Client: What is the starting design, and how does it sit on its target?

Consultant: It is a nanobody against a PAS domain-containing protein from Dongia.

Target: MTAWADLSRSRSARVKALDAWWQSCAGDSLPDRADFDPSTFTPLLPFLLLSEVEQPFRLRYRLIGTAVRDVAGSNFAGRYLDEILPNSAEEEPWLDHYHTAYETARPLYGSCRIRTLSGGHTEYEFGIWPLGHRQGAHQDVAPIGAEAVRQFIGLEDYGDWRGRVRPLRDELADWQYALQAGAGATAPRLPR

Starting nanobody: QVQLQESGGGLVQPGGSLRLSCAASGSILSRSIQGWYRQVPGKERELVATISSSGFTIFADSARGRFTISRGNAKNTVYLQMNNLKPEDTAVYYCWSTKYKGRITKTWGQGTQVTVSS

Co-folded model of the target and the binder:
């Protein structure tokens, strides 16, 4: 798994489309989830992840797109990121990526390898975009930096995933194991 | 307990360079997110540069292209190389480190003054 902060390294049209939305809403404050219109971005919805950030930092998924669920082999909405990762360890790339995006309040992009049904690997691109909370004109001074981050919108561009990508859920492996094949980590998943 | 100590600050002319160092007591740097904030008196701290635990870097727009951040491999030290310094870079520079181990532990240094003036 490789991550970067410069969109110019990204090739995914889906990542670029969501980034253009985020950039159009960003200013002195982070975009709010309410600024995102799902009907405008219907082709992206299967690839989206929505999550909430708790204080002190902990990330909980709220919505997982159908492509993400199919690739993972389960719906992990309602679960914490640290519960679905192999070791909940600091060395896990997803935890590092979300933690970094939280601390910087900036988008993060990257690519990851995933297993195919043919037994090889292919790459998918992803993006992680921090969201804030700007509702209420009578709010106190808005938080700055990491504490301004209330949610994330993520995108994992699996392309035409159906029938080409091996589901991560099986008897011996977690979805994170296949996503982390180049990084060497396996995540156990809790039953539902 | 972890402590961070900045060094390398000082007075420099516009266009000059400085290298800030952040030394940690203990072994937190190998698995931590680390970086630099700066603060002008009367203003809030602003991010300058971040290096992730995996080693990729993020810069504030004002620092991009002029500053680099690096980590000593087996050492507990993070460096900020600042080139082409401008009067607007005058601030107290704070090293910080965060580590996630079931919870976030964040540590700040005491700060080092950087002054860019002719």
């Amino acid at each position: 798994m490789t991550a970067w902060a410069d969109l110019s390294r990204s090739r995914s049209a889906r990542v670029k489309a969501l980034d253009a939305w985020w950039q159009s809403c960003a200013g002195d404050s982070l975009p709010d989830r309410a600024d995102f219109d799902p009907s405008t971005f219907t082709p992206l919805l299967p690839f989206l992840l929505l999550s909430e950030v708790e204080q002190p930092f902990r990330l909980r998924y709220r919505l997982i797109g159908t492509a993400v669920r199919d690739v993972a082999g389960s719906n992990f909405a309602g679960r914490y990121l640290d519960e679905i990762l192999p070791n909940s360890a600091e060395e896990e790339p997803w935890l590092d990526h979300y933690h970094t995006a939280y601390e910087t309040a900036r988008p993060l992009y990257g690519s990851c390898r995933i297993r195919t049904l043919s037994g090889g690997h292919t790459e998918y691109e992803f993006g992680i975009w921090p969201l804030g909370h700007r509702q209420g004109a009578h709010q106190d001074v808005a938080p700055i930096g990491a504490e301004a981050v209330r949610q994330f919108i993520g995108l994992e561009d699996y392309g035409d995933w159906r029938g080409r990508v091996r589901p991560l859920r099986d008897e011996l492996a977690d979805w994170q194991y296949a996503l982390q094949a180049g990084a060497g980590a396996t995540a156990p998943r809790l039953p539902r | 307990q972890v402590q961070l100590q900045e060094s390398g600050g000082g007075l420099v002319q516009p266009g000059g360079s400085l290298r800030l160092s952040c030394a940690a007591s203990g072994s937190i740097l190998s698995r931590s997110i680390q970086g630099w904030y700066r603060q002008v008196p009367g203003k809030e701290r602003e991010l300058v540069a971040t290096i992730s635990s995996s080693g990729f870097t993020i810069f504030a727009d004002s620092a991009r292209g002029r500053f680099t951040i690096s980590r000593g491999n087996a050492k507990n030290t993070v460096y900020l190389q600042m080139n082409n310094l401008k009067p607007e870079d005058t601030a107290v520079y704070y090293c910080w480190s965060t580590k996630y181990k079931g919870r976030i532990t964040k540590t700040w240094g005491q700060g080092t003054q950087v002054t860019v003036s002719s």

The structures, and the binding verdicts drawn from them, are computed rather than measured. Numbering is sequential along each chain, not an antibody scheme. The nanobody's three CDR loops and part of its framework lie along a target helix that includes Leu95 through Thr104. CDR2 also reaches the target's Ala3 and Leu108, and CDR3 its Phe57 and Asp82.

Client: Taking this as the baseline, what does I33V in CDR1 do?

Consultant: It is expected to reduce affinity. Ile33 rests on the target's His99 and Thr100. Valine is a carbon shorter and may fill that space less well, but the mutant cannot be placed reliably.

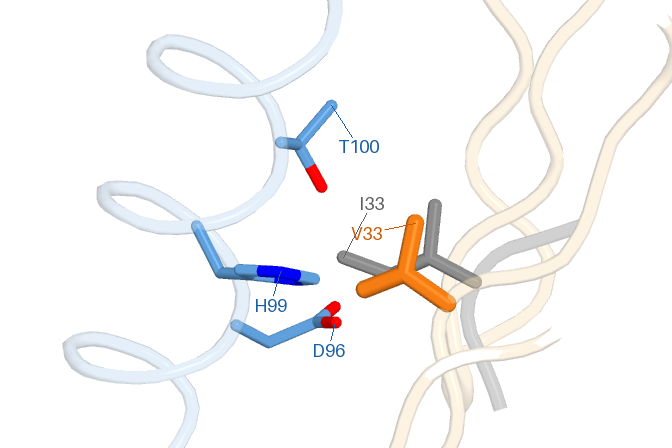
I33V near target Asp96, His99 and Thr100, with the old side chain gray, the new one orange and target residues blue. These views use one predicted model apiece and draw its polar contacts as dashes; the text goes by what most predictions agree on, which may be fewer bonds.

Client: And S54N, in CDR2?

Consultant: That is a predicted loss. Ser54 only grazes the target's Asp96, and the mutant's position is uncertain, so the contacts offer no explanation.

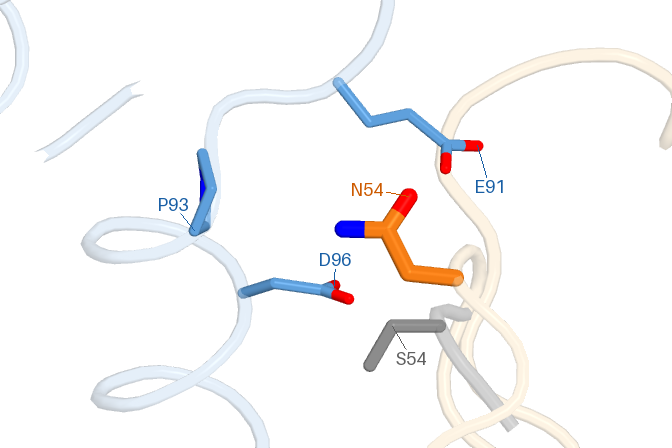
S54N with target Glu91, Pro93 and Asp96.

Client: What about K106Y in CDR3?

Consultant: The mutant is far more likely to bind, by the model, and becomes the baseline. Lys106 forms a salt bridge with the target's Glu103, whereas tyrosine both hydrogen-bonds to it and packs against it. A broad, rigid ring may be worth more here than a flexible charge.

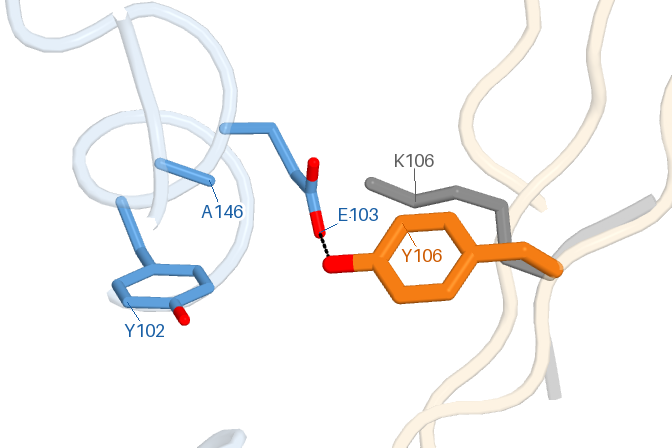
K106Y with target Tyr102, Glu103 and Ala146.

Client: How does T98G, in the same loop, fare?

Consultant: It is expected to reduce affinity sharply. Thr98 hydrogen-bonds to the target's His99 and lies against both His99 and Glu103. Glycine has no side chain for either job and may loosen the loop, though no dependable structure shows this.

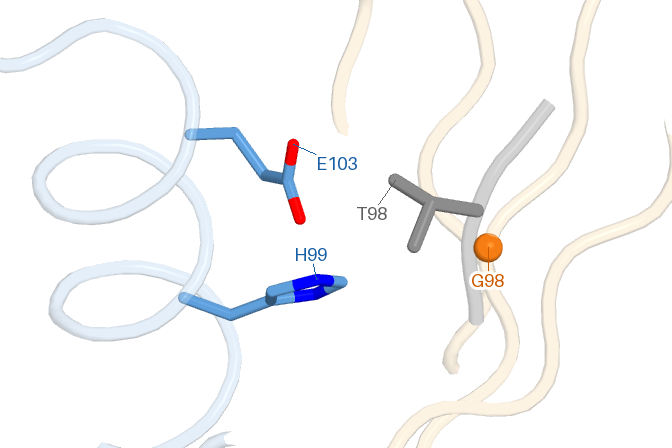
T98G with target His99 and Glu103.

Client: Suppose we make Y106N.

Consultant: A large predicted loss follows. Tyrosine's hydrogen bond and packing with the target's Glu103 dwindle to a glancing contact. Asparagine can form hydrogen bonds too, but is probably too short here.

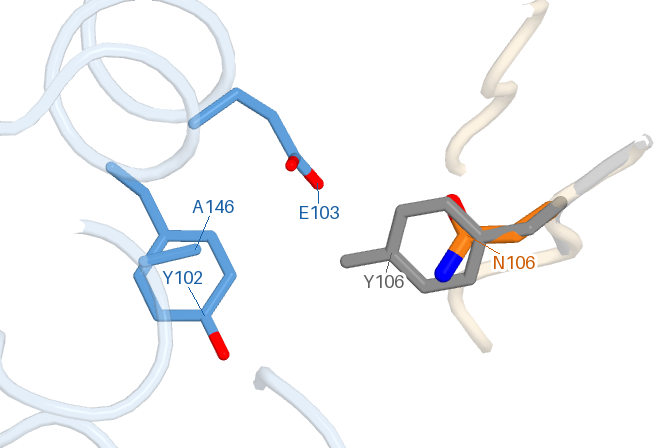
Y106N with target Tyr102, Glu103 and Ala146.

Client: What happens with S52T in CDR2?

Consultant: By the model, it is much less likely to bind. Ser52 just brushes the target's Thr100. There may be no room for threonine's extra methyl, but with the mutant's placement unresolved, that is a guess.

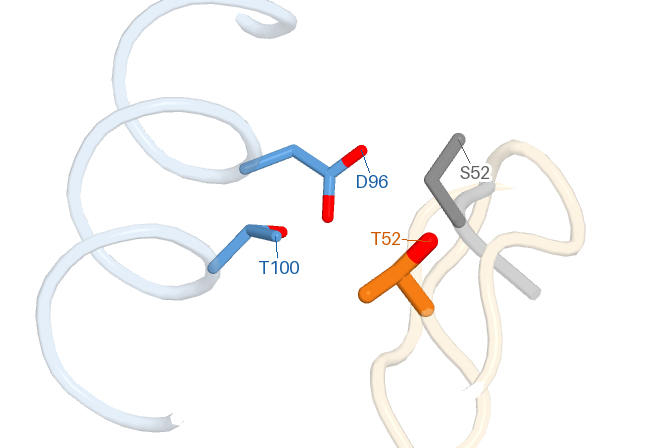
S52T with target Asp96 and Thr100.

Client: And F56I, further along CDR2?

Consultant: This change is expected to enhance affinity greatly, and it joins the baseline. Phe56 packs against the target's Ala3, Thr100 and Leu108; isoleucine keeps Ala3 and Leu108 but trades Thr100 for Trp4. The binder's Ser52 now settles against Thr100, and its Ser54 hydrogen-bonds to Asp96. Removing the bulky ring seems to let the loop sit closer.

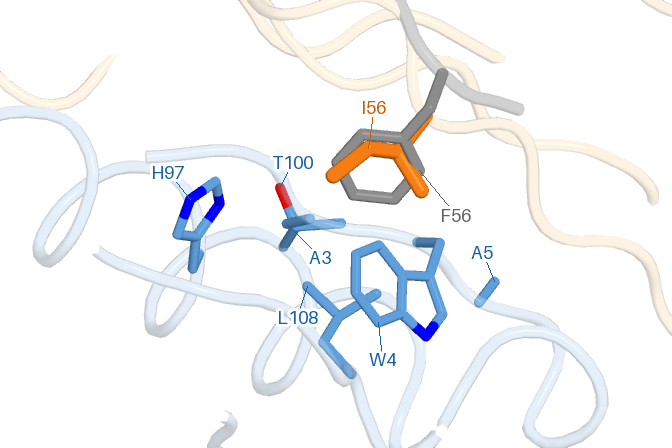
F56I with target Ala3, Trp4, Thr100 and Leu108.

Client: What does I58S do nearby?

Consultant: The result is a predicted loss. Ile58 covers the target's Ala5, Thr104 and Arg106, while serine leaves Ala5 and only skims the others. The position appears to need nonpolar bulk.

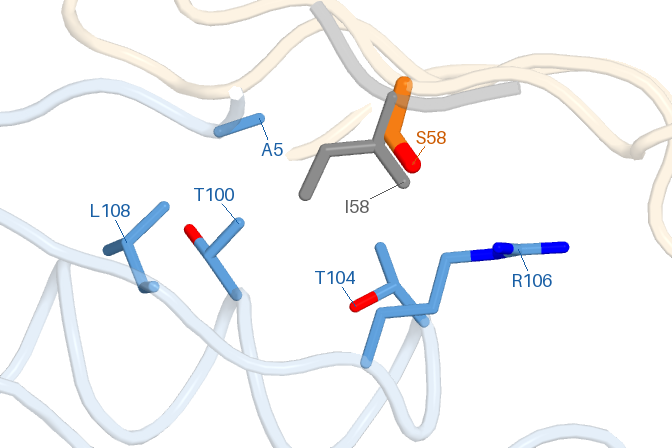
I58S with target Ala5, Thr104 and Arg106.

Client: How about S53I, also in CDR2?

Consultant: It brings a predicted gain and is carried forward. Isoleucine keeps the backbone hydrogen bond to the target's Asp96 and replaces serine's side-chain bond with packing. The binder also gains hydrogen bonds from Ser54's backbone to Asp96 and from Thr98 to His99. Together these plausibly outweigh the missing hydroxyl.

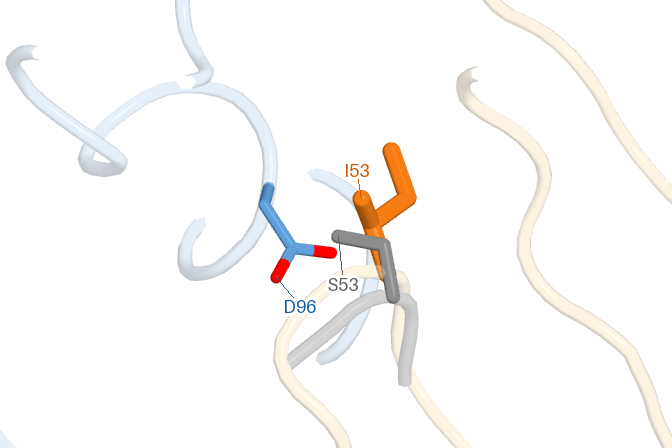
S53I with target Asp96.

Client: Back in CDR3, what comes of Y100W?

Consultant: Predicted affinity is about the same, so the baseline stays. Tyr100 lies on the target's Phe57 and Leu95 and hydrogen-bonds to Asp82. Tryptophan keeps that packing, extends it to Asp82 and Ala89, and bonds to Phe57's backbone instead. The larger ring fits without evident advantage.

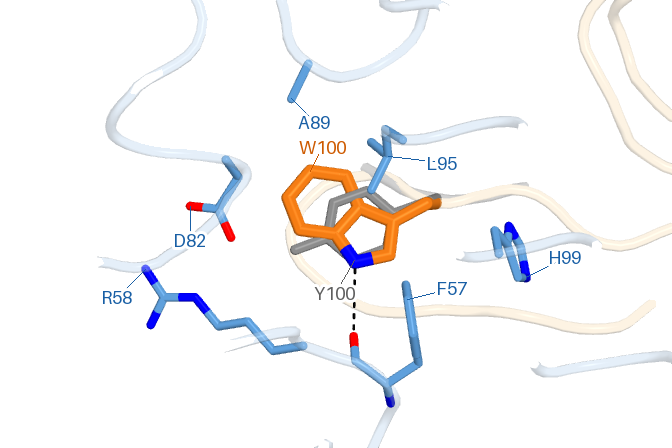
Y100W with target Phe57, Asp82, Ala89 and Leu95.

Client: And Y106R?

Consultant: The model finds it about as likely to bind, and Tyr106 remains. Arginine replaces tyrosine's contacts with salt bridges to the target's Glu103 and Glu147, while the binder's Thr98 gains a hydrogen bond to Glu103. Since lysine fared much worse earlier, charge alone seems insufficient. Arginine and tyrosine share long reach and a flat group, which may matter more.

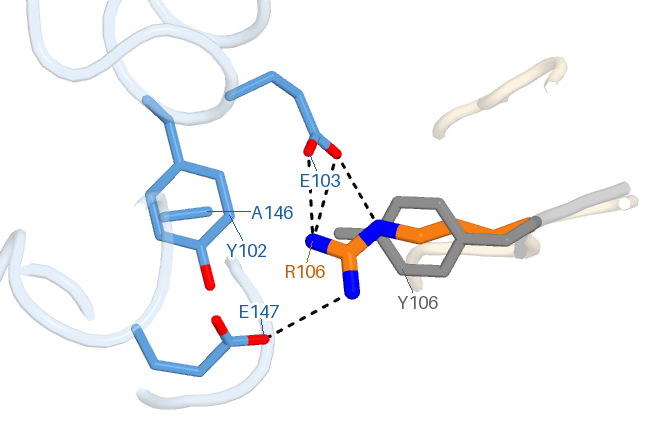
Y106R with target Glu103 and Glu147.

Client: What about I56L in CDR2?

Consultant: No real shift in affinity is expected, so Ile56 stays. Leucine meets the same target residues, Ala3, Trp4 and Leu108, although the binder's Ile58 slips off Ala5. Exactly where the side chain branches seems unimportant.

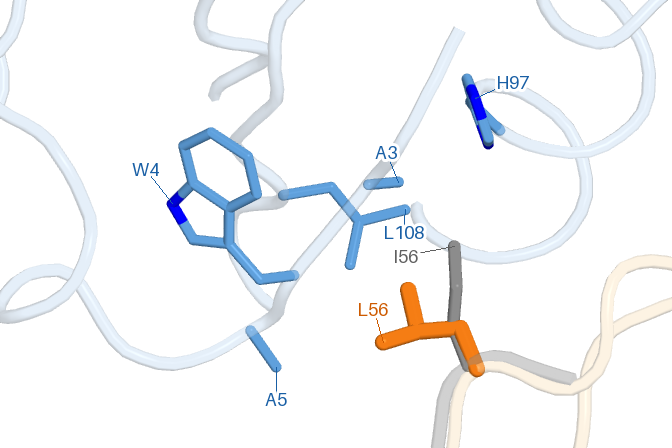
I56L with target Ala3, Trp4 and Leu108.

Client: How does Y100Q in CDR3 turn out?

Consultant: It is less likely to bind, by the model. Glutamine touches and hydrogen-bonds to the target's His99 and Leu95, the latter through its backbone, but abandons tyrosine's partners Phe57 and Asp82. The binder's Thr98 also loses His99, and Ile58 loses Ala5. The new bonds apparently cannot replace the ring.

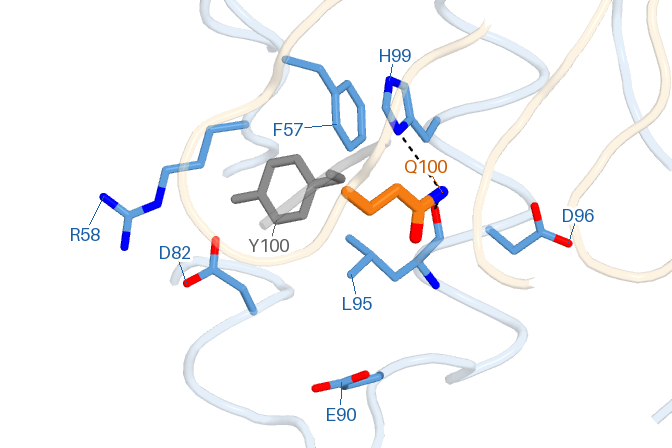
Y100Q with target Phe57, Asp82, Leu95 and His99.

Client: And Y100D?

Consultant: Aspartate is expected to reduce affinity. It gives up tyrosine's contacts and lies against the target's Glu90, where like charges probably repel. Elsewhere the binder loses Ile56's contact with Trp4, Ile58's with Ala5, and Thr98's hydrogen bond to His99.

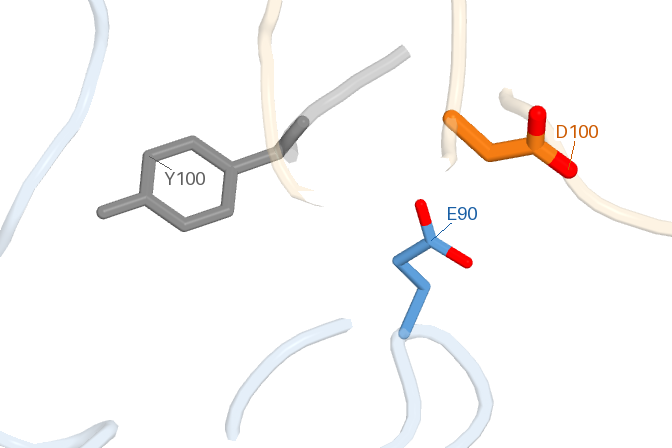
Y100D with target Glu90, the old binder laid onto the new pose.

Client: What does Y100F do?

Consultant: There is no clear predicted gain or loss, and Tyr100 is kept. Phenylalanine packs against the target's Phe57, Asp82 and Leu95 without the hydrogen bond, while the binder's Ile56 drifts off Trp4. This suggests that the ring matters more than the hydroxyl.

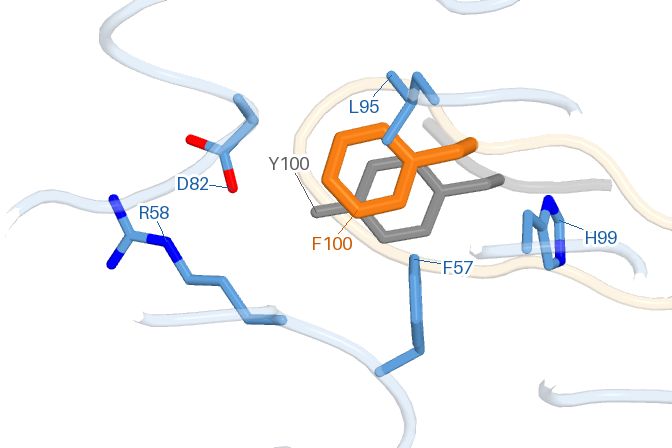
Y100F with target Phe57, Asp82 and Leu95.

Client: And I56T in CDR2?

Consultant: Expected affinity is essentially unchanged, leaving the baseline in place. Threonine keeps the target's Trp4 and trades packing on Ala3 and Leu108 for a hydrogen bond to Ala3's backbone; the binder's Ile58 loses Ala5. Modest size, more than strict hydrophobicity, seems to suit this spot.

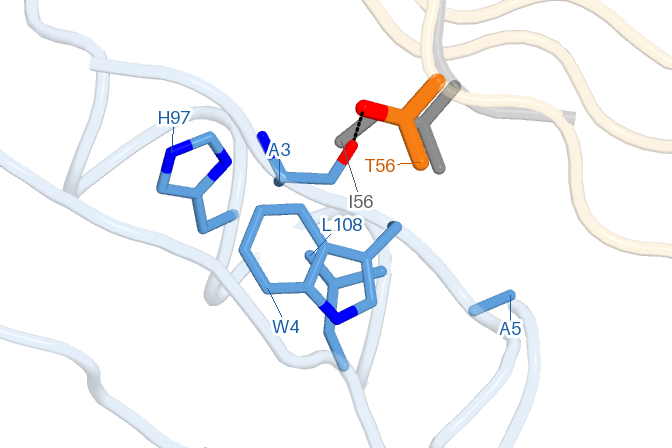
I56T with target Ala3, Trp4 and Leu108.

Client: Which design is best overall?

Consultant: The one combining S53I, F56I and K106Y. By the model, it is far more likely to bind than the start, and its interface is predicted with confidence.

Final nanobody: QVQLQESGGGLVQPGGSLRLSCAASGSILSRSIQGWYRQVPGKERELVATISISGITIFADSARGRFTISRGNAKNTVYLQMNNLKPEDTAVYYCWSTKYKGRITYTWGQGTQVTVSS

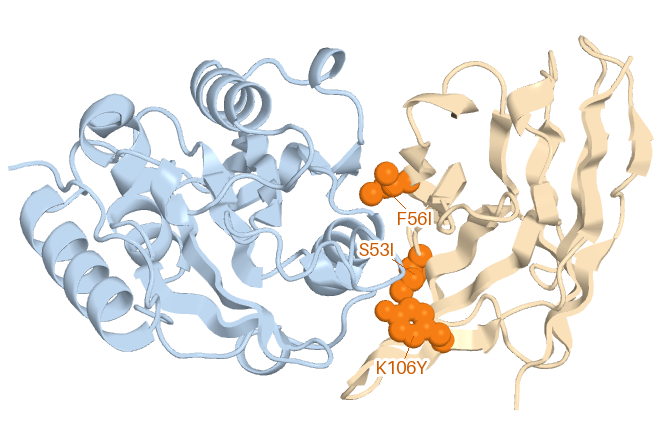
The final complex, target pale blue and binder pale orange, with side chains that differ from the start as orange spheres.

Client: So what does this target want from a binder?

Consultant: The predictions favor close packing along its helix, supported by hydrogen bonds. In the binder's CDR3, that means an aromatic ring at 100 against target Phe57 and Leu95, threonine at 98 against His99, and tyrosine or arginine at 106 facing Glu103. In CDR2, they favor isoleucine at 53 and 58, serine at 52 and 54, and isoleucine, leucine or threonine at 56. CDR1's Ile33 covers target His99 and Thr100. Salt bridges from the binder's Arg31 to Glu90 and Asp61 to Arg106 are present too, though their worth is untested.

The predictions argue against shrinking binder positions 33, 58 or 98, enlarging 52 or 54, phenylalanine at 56, lysine or asparagine at 106, and glutamine or aspartate in place of the ring at 100.